The target is an HPt domain-containing protein from Burkholderiales.

Target sequence: MSTTDPAFLAFLEEQRADYHRSLPQRLEQIESLWGQVLNDEAPVQALASLERCAHSLAGSGATFGFAALGDAARGLELAVSPLLGARYTLTPAALSEVRRAVEALQRSLSGETGIQGV

Starting binder: PTEAEKIQEAIRKLKRKILKAKSKLDASKSRKERKRLKAELEKYRKEFEAILAVIEAKGPPFADLLELARGMFISFFE

This is the structural model for those sequences.
């Protein structure tokens, strides 16, 4: 399919717009899940959900024109994934890595969603 | 309509069903209704996978559509 096909280009822009509108809620979900980990509220389940959310953004961001978001989400996925093993250990160093990755994701979204101040 | 346009419309229709089911699931507190909606979403996931297979079989002329559809799949079903 050529990018010069008007029907495809319209379809692509339609999907990009929908994806863009979904980003604030996706970030809110990530922030809520990270908060659950920090508050020891079902932290293994919260980490599993956090990895899933990060994986979704990492795998889709570039496709919809949000490559920086996708890269930041990949970083978050990589920080969380090792923590989901059978011998899960949530050390201060692991928490710091996840926090840093969440902050990077927040920064990548601030220019995309209008979350940042004008 | 062209073959690509038929596929695009099929994706639009399935997307509407997926988003509607997700919205209902987000709002639902009934265990029975949530189980039904999860099963419904699993059915839609299988349908989307079938569409992806169709596009992939079309080869290089459909590579851009395939990439977009794969991104949509990830975003819906992660």
């Amino acid at each position: 399919m050529s990018t010069t096909d008007p029907a495809f280009l319209a379809f692509l822009e339609e999907q990009r717009a929908d994806y863009h509108r979904s980003l604030p809620q996706r970030l809110e979900q990530i922030e809520s899940l990270w908060g659950q980990v920090l508050n020891d509220e079902a932290p293994v389940q919260a980490l599993a959900s956090l990895e899933r959310c990060a994986h979704s953004l990492a795998g889709s961001g570039a496709t919809f024109g949000f490559a920086a978001l996708g890269d930041a989400a990949r970083g978050l996925e990589l920080a969380v994934s090792p923590l989901l093993g059978a011998r899960y250990t949530l050390t201060p160093a692991a928490l710091s890595e996840v926090r840093r990755a969440v902050e990077a994701l927040q920064r990548s979204l601030s220019g995309e969603t209008g979350i940042q101040g004008v | 309509p062209t073959e690509a346009e038929k596929i695009q419309e099929a994706i639009r229709k399935l997307k509407r069903k997926i988003l509607k089911a997700k919205s209902k699931l987000d709002a639902s507190k009934s265990r029975k209704e949530r189980k039904r909606l999860k099963a419904e979403l699993e059915k839609y996931r299988k349908e989307f996978e079938a569409i992806l297979a169709v596009i992939e079989a079309k080869g290089p002329p459909f590579a851009d559509l395939l990439e977009l559809a794969r991104g949509m799949f990830i975003s819906f079903f992660e």

However plausible they look, the structures and binding effects described here are computed, not measured.

## Mutant 1

The substitution p.Glu5Asp shortens a side chain in the binder's first helix that rests against target Ala7. Once it is in the sequence, predicted affinity is lower, so the starting binder remains the working design. No reliable complex emerges, but since the charge is conserved, lost reach or aspartate's poorer helix propensity may be responsible.

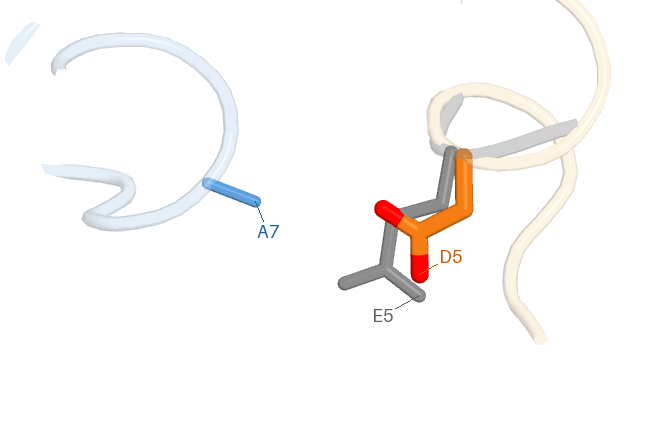
The p.Glu5Asp substitution on the earlier pose near target Ala7, with the old side chain gray, the new one orange and target residues blue. Dashes in these pictures mark polar contacts in a single prediction; some don't hold up in repeat predictions, and the text doesn't count them.

## Mutant 2

At the binder's C-terminus, p.Glu78Met replaces a glutamate that grazes target Arg52, His55 and Ser56. Compared with the working design, its modelled binding is judged worse, and it is dropped. Its placement is uncertain, though an acid plausibly suits this polar, partly basic patch better than methionine.

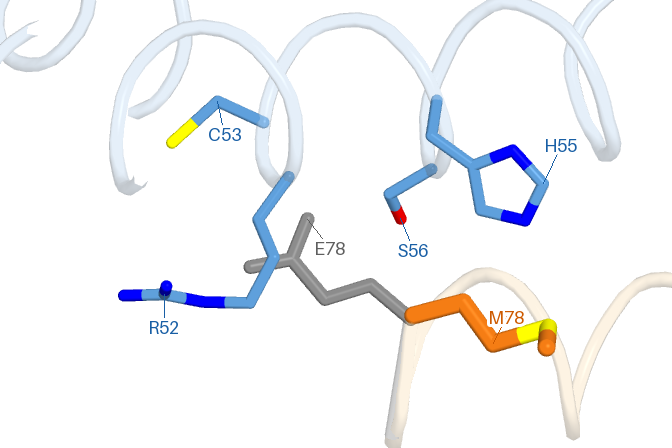
The p.Glu78Met substitution on the earlier pose, beside target Arg52, His55 and Ser56.

## Mutant 3

Binder Gln8, in helix 1, lies against target Phe11. With p.Gln8Arg, the binder ends up with weaker predicted binding, so glutamine stays. There is no dependable pose, but a charge may be unwelcome on this aromatic surface.

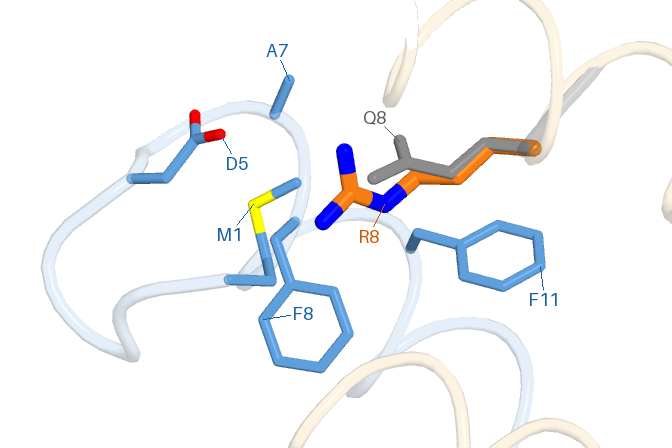
The p.Gln8Arg substitution on the earlier pose, with target Ala7, Phe8 and Phe11.

## Mutant 4

One turn along, p.Arg12Tyr removes an arginine that leans on target Phe11 and forms a salt bridge with target Glu14. This mutant is expected to bind more weakly than the working design and is set aside. It cannot be placed with confidence; tyrosine could offer a ring to the phenylalanine, but presumably cannot make up for the ion pair.

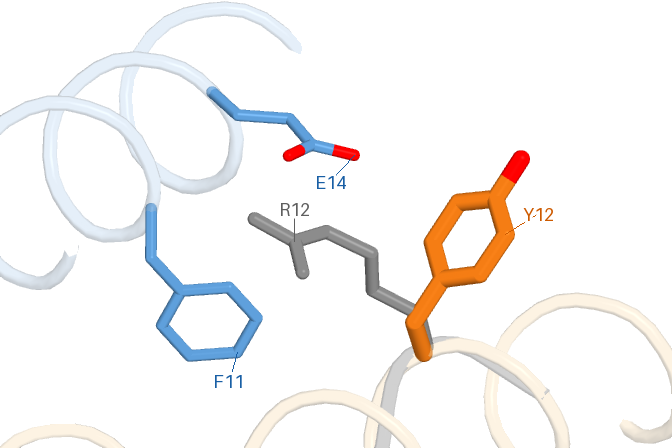
The p.Arg12Tyr substitution on the earlier pose, near target Phe11 and Glu14.

## Mutant 5

In helix 3, p.Gly71Ala adds a methyl group where glycine scarcely reaches target Ser60, Thr63 and Phe64. Once it is in place, predicted affinity is much higher, and this becomes the working design.

Binder Ala71 now nestles against all three residues, while target Met1 trades contact with binder Asp64 for binder Phe62. The methyl probably fills a small gap, and alanine should also steady the helix.

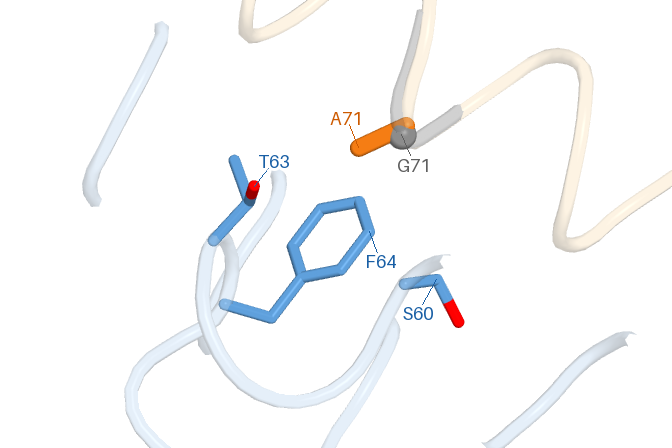
The p.Gly71Ala substitution with target Ser60, Thr63 and Phe64.

## Mutant 6

Helix 1 takes p.Gln8Phe and p.Lys15His together. The glutamine touches target Phe11, while the lysine hydrogen-bonds to target Gln15 and pairs with target Asp18. Against the working design, modelled binding is judged better, and both substitutions are carried forward.

Binder Phe8 spreads across target Ala7, Phe8 and Phe11. Binder His15 still touches target Asp18 but makes neither polar bond, and binder Ser75 gains a hydrogen bond to target Arg26. The extra nonpolar burial may outweigh the lost bonds, although neither substitution is tested alone.

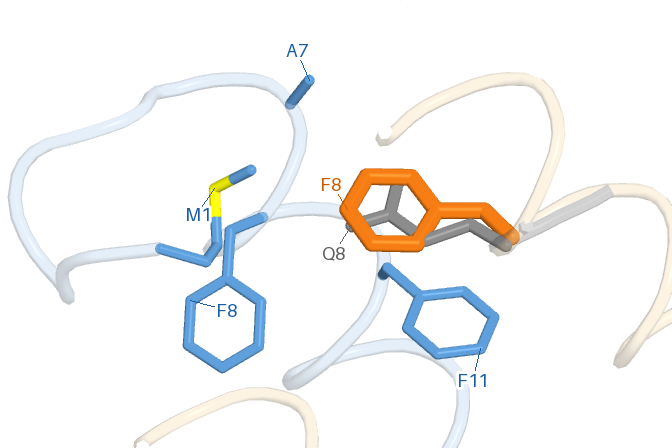
The p.Gln8Phe substitution with target Met1, Ala7, Phe8 and Phe11.

## Mutant 7

The substitution p.Phe8Met exchanges the binder's ring over target Ala7, Phe8 and Phe11 for a flexible chain. In the prediction, the binder ends up binding about as well as before, and phenylalanine is retained. Methionine reaches the same three residues, which suggests that nonpolar coverage matters more here than aromaticity.

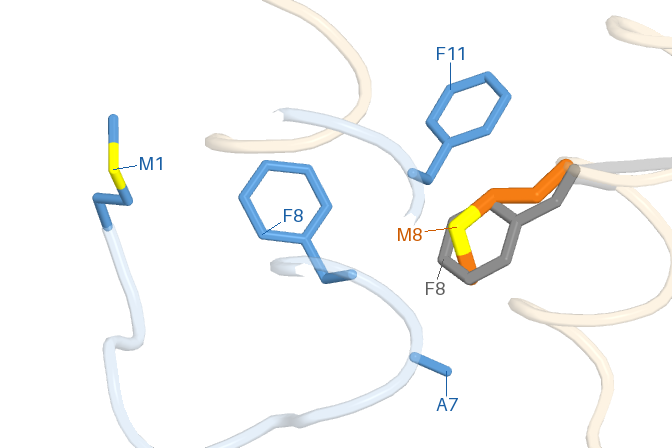
The p.Phe8Met substitution with target Met1, Ala7, Phe8 and Phe11.

## Mutant 8

This mutant combines p.Phe8Leu, over that same patch, with p.Pro60Leu, p.Leu68Ile and p.Ser75Arg. Binder Pro60 is a loop residue without a steady partner. In helix 3, Leu68 sits among target Phe8, Phe11, Leu12, Gln15 and Phe64, while binder Ser75 touches target Tyr19 and hydrogen-bonds to target Arg26 and Ser56.

Binding is expected to be far weaker than the working design's, and none is kept. No trustworthy pose is available to divide the blame. Branching at the closely surrounded position 68, or a positive charge beside target Arg26, could each be costly.

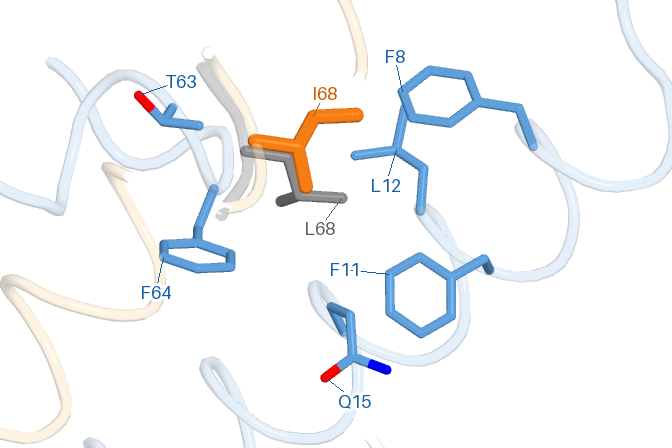
The p.Leu68Ile substitution on the earlier pose, among target Phe8, Phe11, Leu12, Gln15 and Phe64.

## Mutant 9

Helix 3 receives p.Asp64Leu, p.Glu67Gln, p.Ala71Val and p.Met72Phe. The aspartate hydrogen-bonds to the backbone of target Thr3 and touches target Phe8, and the glutamate brushes target Thr63. The alanine meets target Thr63 and Phe64, the methionine target Gln15 and Phe64.

With all four in the sequence, computed affinity is much lower, and they are discarded. The complex is poorly defined, but enlarging two neighbours against target Phe64 may crowd a snug fit.

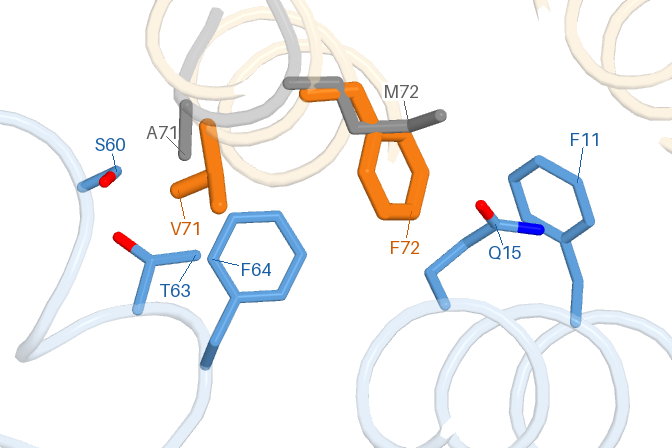
The p.Met72Phe and p.Ala71Val substitutions on the earlier pose, near target Gln15, Thr63 and Phe64.

## Mutant 10

Here p.Ser23Ala, at a helix 1 site with no lasting target contact, accompanies p.Asp64Ser, which removes the aspartate beside target Thr3 and Phe8. Set against the working design, predicted binding is judged far worse, and neither is adopted.

Neither new residue holds on to the target. Binder Arg12 loses its salt bridge to target Glu14, binder His15 leaves target Asp18, and binder Glu5 approaches the like-charged target Asp5. Helix 1 seems to sit less favorably, though either substitution could be the cause.

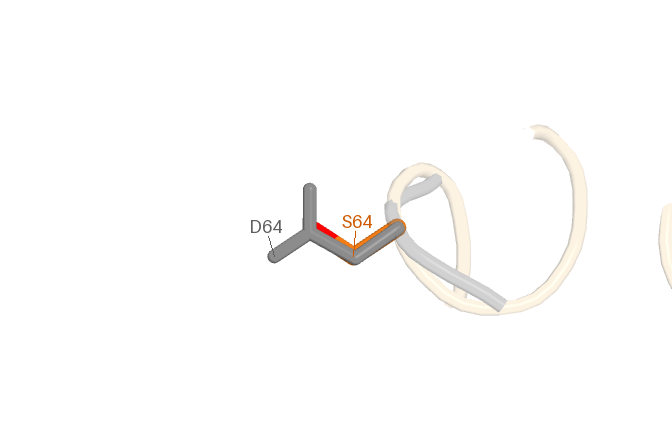
The p.Asp64Ser substitution, with the old binder overlaid on the new pose and no target residue near enough to draw.

## Mutant 11

Now p.Phe8Met returns over target Ala7, Phe8 and Phe11, joined by p.Glu47Gln at a helix 2 site that has no steady target partner. With this pair, the binder ends up with far weaker predicted binding, and the working design stands.

Methionine keeps the three contacts, but hydrogen bonds from binder Ser75 to target Ser56 and binder Glu78 to target His55 disappear. Because p.Phe8Met alone is about neutral, suspicion falls on p.Glu47Gln or the combination. The contacts do not explain how position 47 would act.

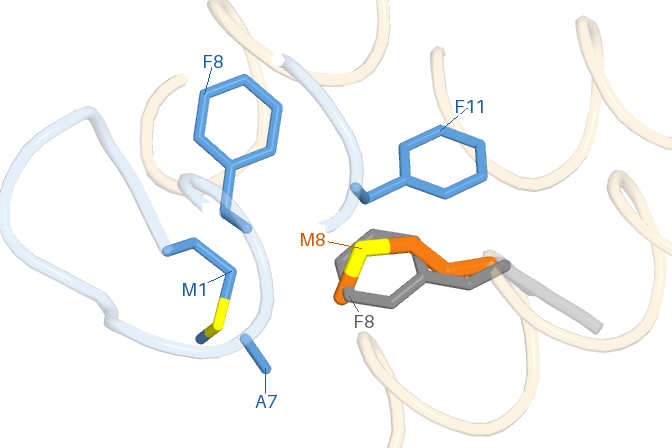
The p.Phe8Met substitution beside target Met1, Ala7, Phe8 and Phe11.

## Mutant 12

The substitution p.Leu65Arg replaces a helix 3 leucine tucked against target Met1, Phe8 and Phe11. The mutant is predicted to bind far more weakly than the working design and is rejected. No convincing pose is found, most likely because this greasy cluster offers nothing to compensate a buried charge.

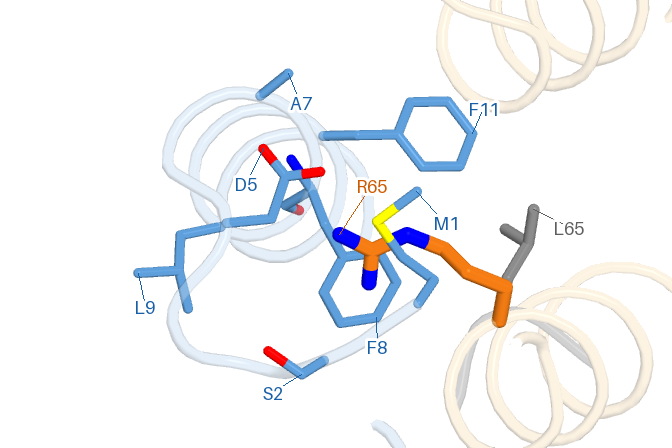
The p.Leu65Arg substitution on the earlier pose, with target Met1, Phe8 and Phe11.

## Mutant 13

Two tyrosines enter: p.Phe8Tyr over target Ala7, Phe8 and Phe11, and p.Ala71Tyr against target Thr63 and Phe64. Once both are present, predicted affinity is far lower, and they are left behind. The arrangement is uncertain and the effects inseparable, but a large ring probably fits poorly where a methyl sits well.

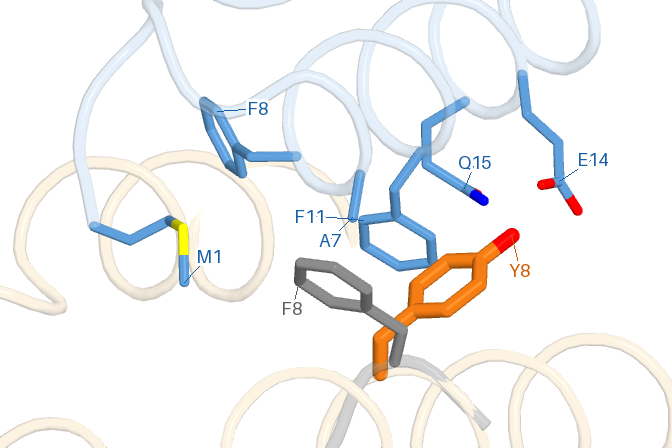
The p.Phe8Tyr substitution on the earlier pose, near target Ala7, Phe8 and Phe11.

## Mutant 14

In the loop before helix 3, p.Phe62Val shrinks a side chain that contacts target Met1. Its computed binding is judged far worse than the working design's, so phenylalanine stays. No reliable pose results, and that contact alone hardly explains so large a drop; the ring may also brace the binder's own loop.

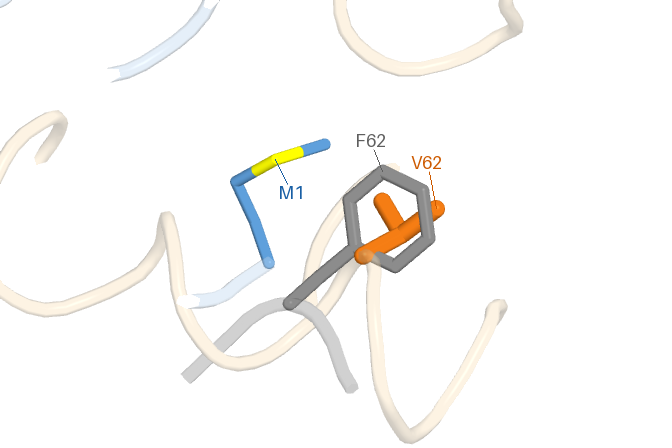
The p.Phe62Val substitution on the earlier pose, beside target Met1.

## Mutant 15

The pair p.Phe8Ser and p.Glu78Ser removes the ring covering target Ala7, Phe8 and Phe11 and the terminal glutamate, which now hydrogen-bonds to target His55. The binder ends up with much poorer modelled binding, and neither change is kept. Its position is unresolved, but a small polar serine would plausibly leave the nonpolar patch uncovered, and losing the hydrogen bond could add to the cost.

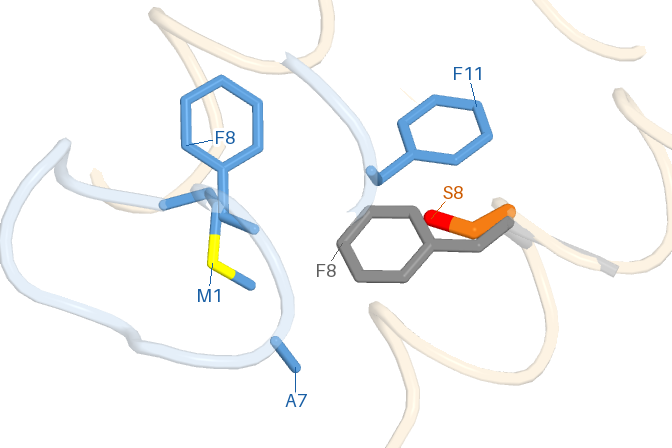
The p.Phe8Ser substitution on the earlier pose, with target Ala7, Phe8 and Phe11.

## Mutant 16

Here p.Phe8Trp enlarges the ring over the same patch, while p.Met72Ser trims the helix 3 residue lying on target Gln15 and Phe64. Expected binding is far weaker than that of the working design, which is retained. Without a credible pose, excess bulk at binder position 8 and a cavity at 72 both remain possible explanations.

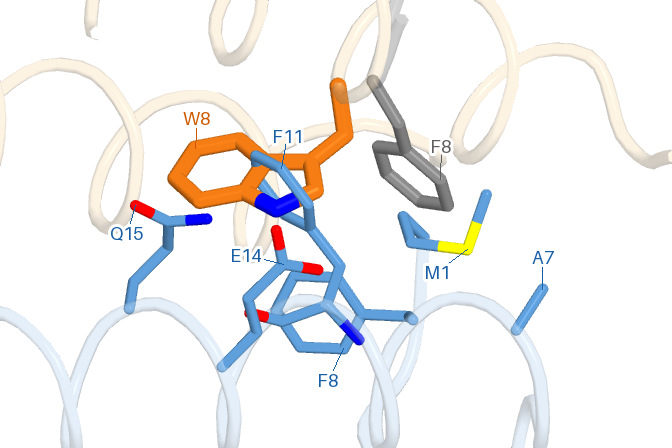
The p.Phe8Trp substitution on the earlier pose, near target Ala7, Phe8 and Phe11.

## Mutant 17

This mutant carries p.His15Lys, p.Lys29Ser, p.Asp64Ser and p.Glu78Asn. Beforehand, the histidine touches target Asp18, the loop lysine has no steady target contact, the aspartate engages target Thr3 and Phe8, and the glutamate bonds to target His55. With these in the sequence, predicted affinity is higher, and all four are carried forward.

Binder Lys15 regains its hydrogen bond to target Gln15 and salt bridge with target Asp18. Binder Ser64 rests on target Phe8, binder Asn78 only skims the target, and binder Ser75 loses a hydrogen bond to target Arg26 while keeping the one from its backbone. The restored lysine may pay for the losses, but it is not tested alone. Since p.Asp64Ser also occurs in the much poorer mutant 10, its own effect is unsettled.

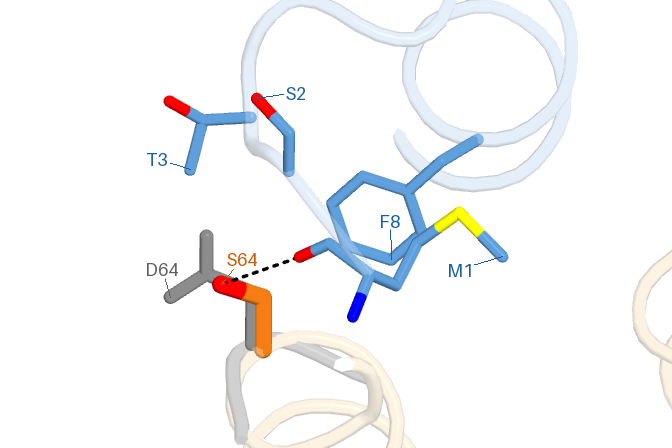
The p.Asp64Ser substitution with target Met1, Ser2, Thr3 and Phe8.

## What the predictions favor

The best design overall is: PTEAEKIFEAIRKLKRKILKAKSKLDASSSRKERKRLKAELEKYRKEFEAILAVIEAKGPPFASLLELARAMFISFFN

It differs from the start by p.Gln8Phe, p.Lys29Ser, p.Asp64Ser, p.Gly71Ala and p.Glu78Asn, and is predicted to bind far better, with a confidently modelled interface.

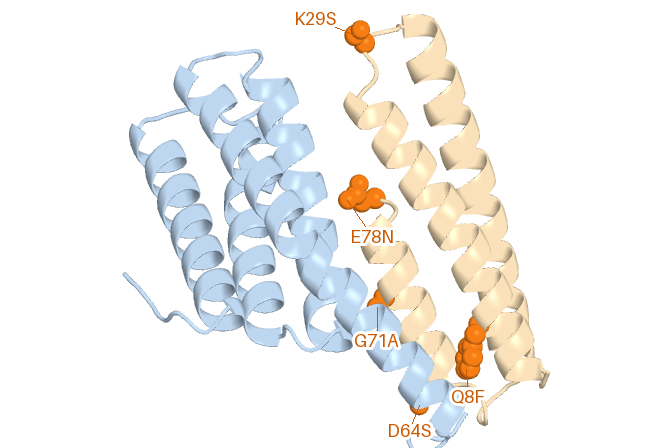
The final complex, with the target pale blue, the binder pale orange and side chains that differ from the start as orange spheres.

The predictions favor a nonpolar face over target Phe8, Phe11 and Phe64, built from phenylalanine or methionine at binder position 8 together with binder Leu65, Leu68 and Met72. Binder Phe62 is worth keeping beside target Met1. The clearest single gain is alanine at binder position 71; larger residues there appear only in combinations that fare badly.

Around this core, the favored design matches charges, with binder Arg12 facing target Glu14 and binder Lys15 facing target Asp18. The backbone of binder Ile74 and Ser75 adds hydrogen bonds to target Ser56 and Arg26. The predictions argue against arginine at binder positions 8 and 65, against giving up binder Arg12, and against aspartate at 5 or methionine at 78. They also suggest caution in reshaping the core residues of helix 3, and in assuming that a site away from the interface is free to change.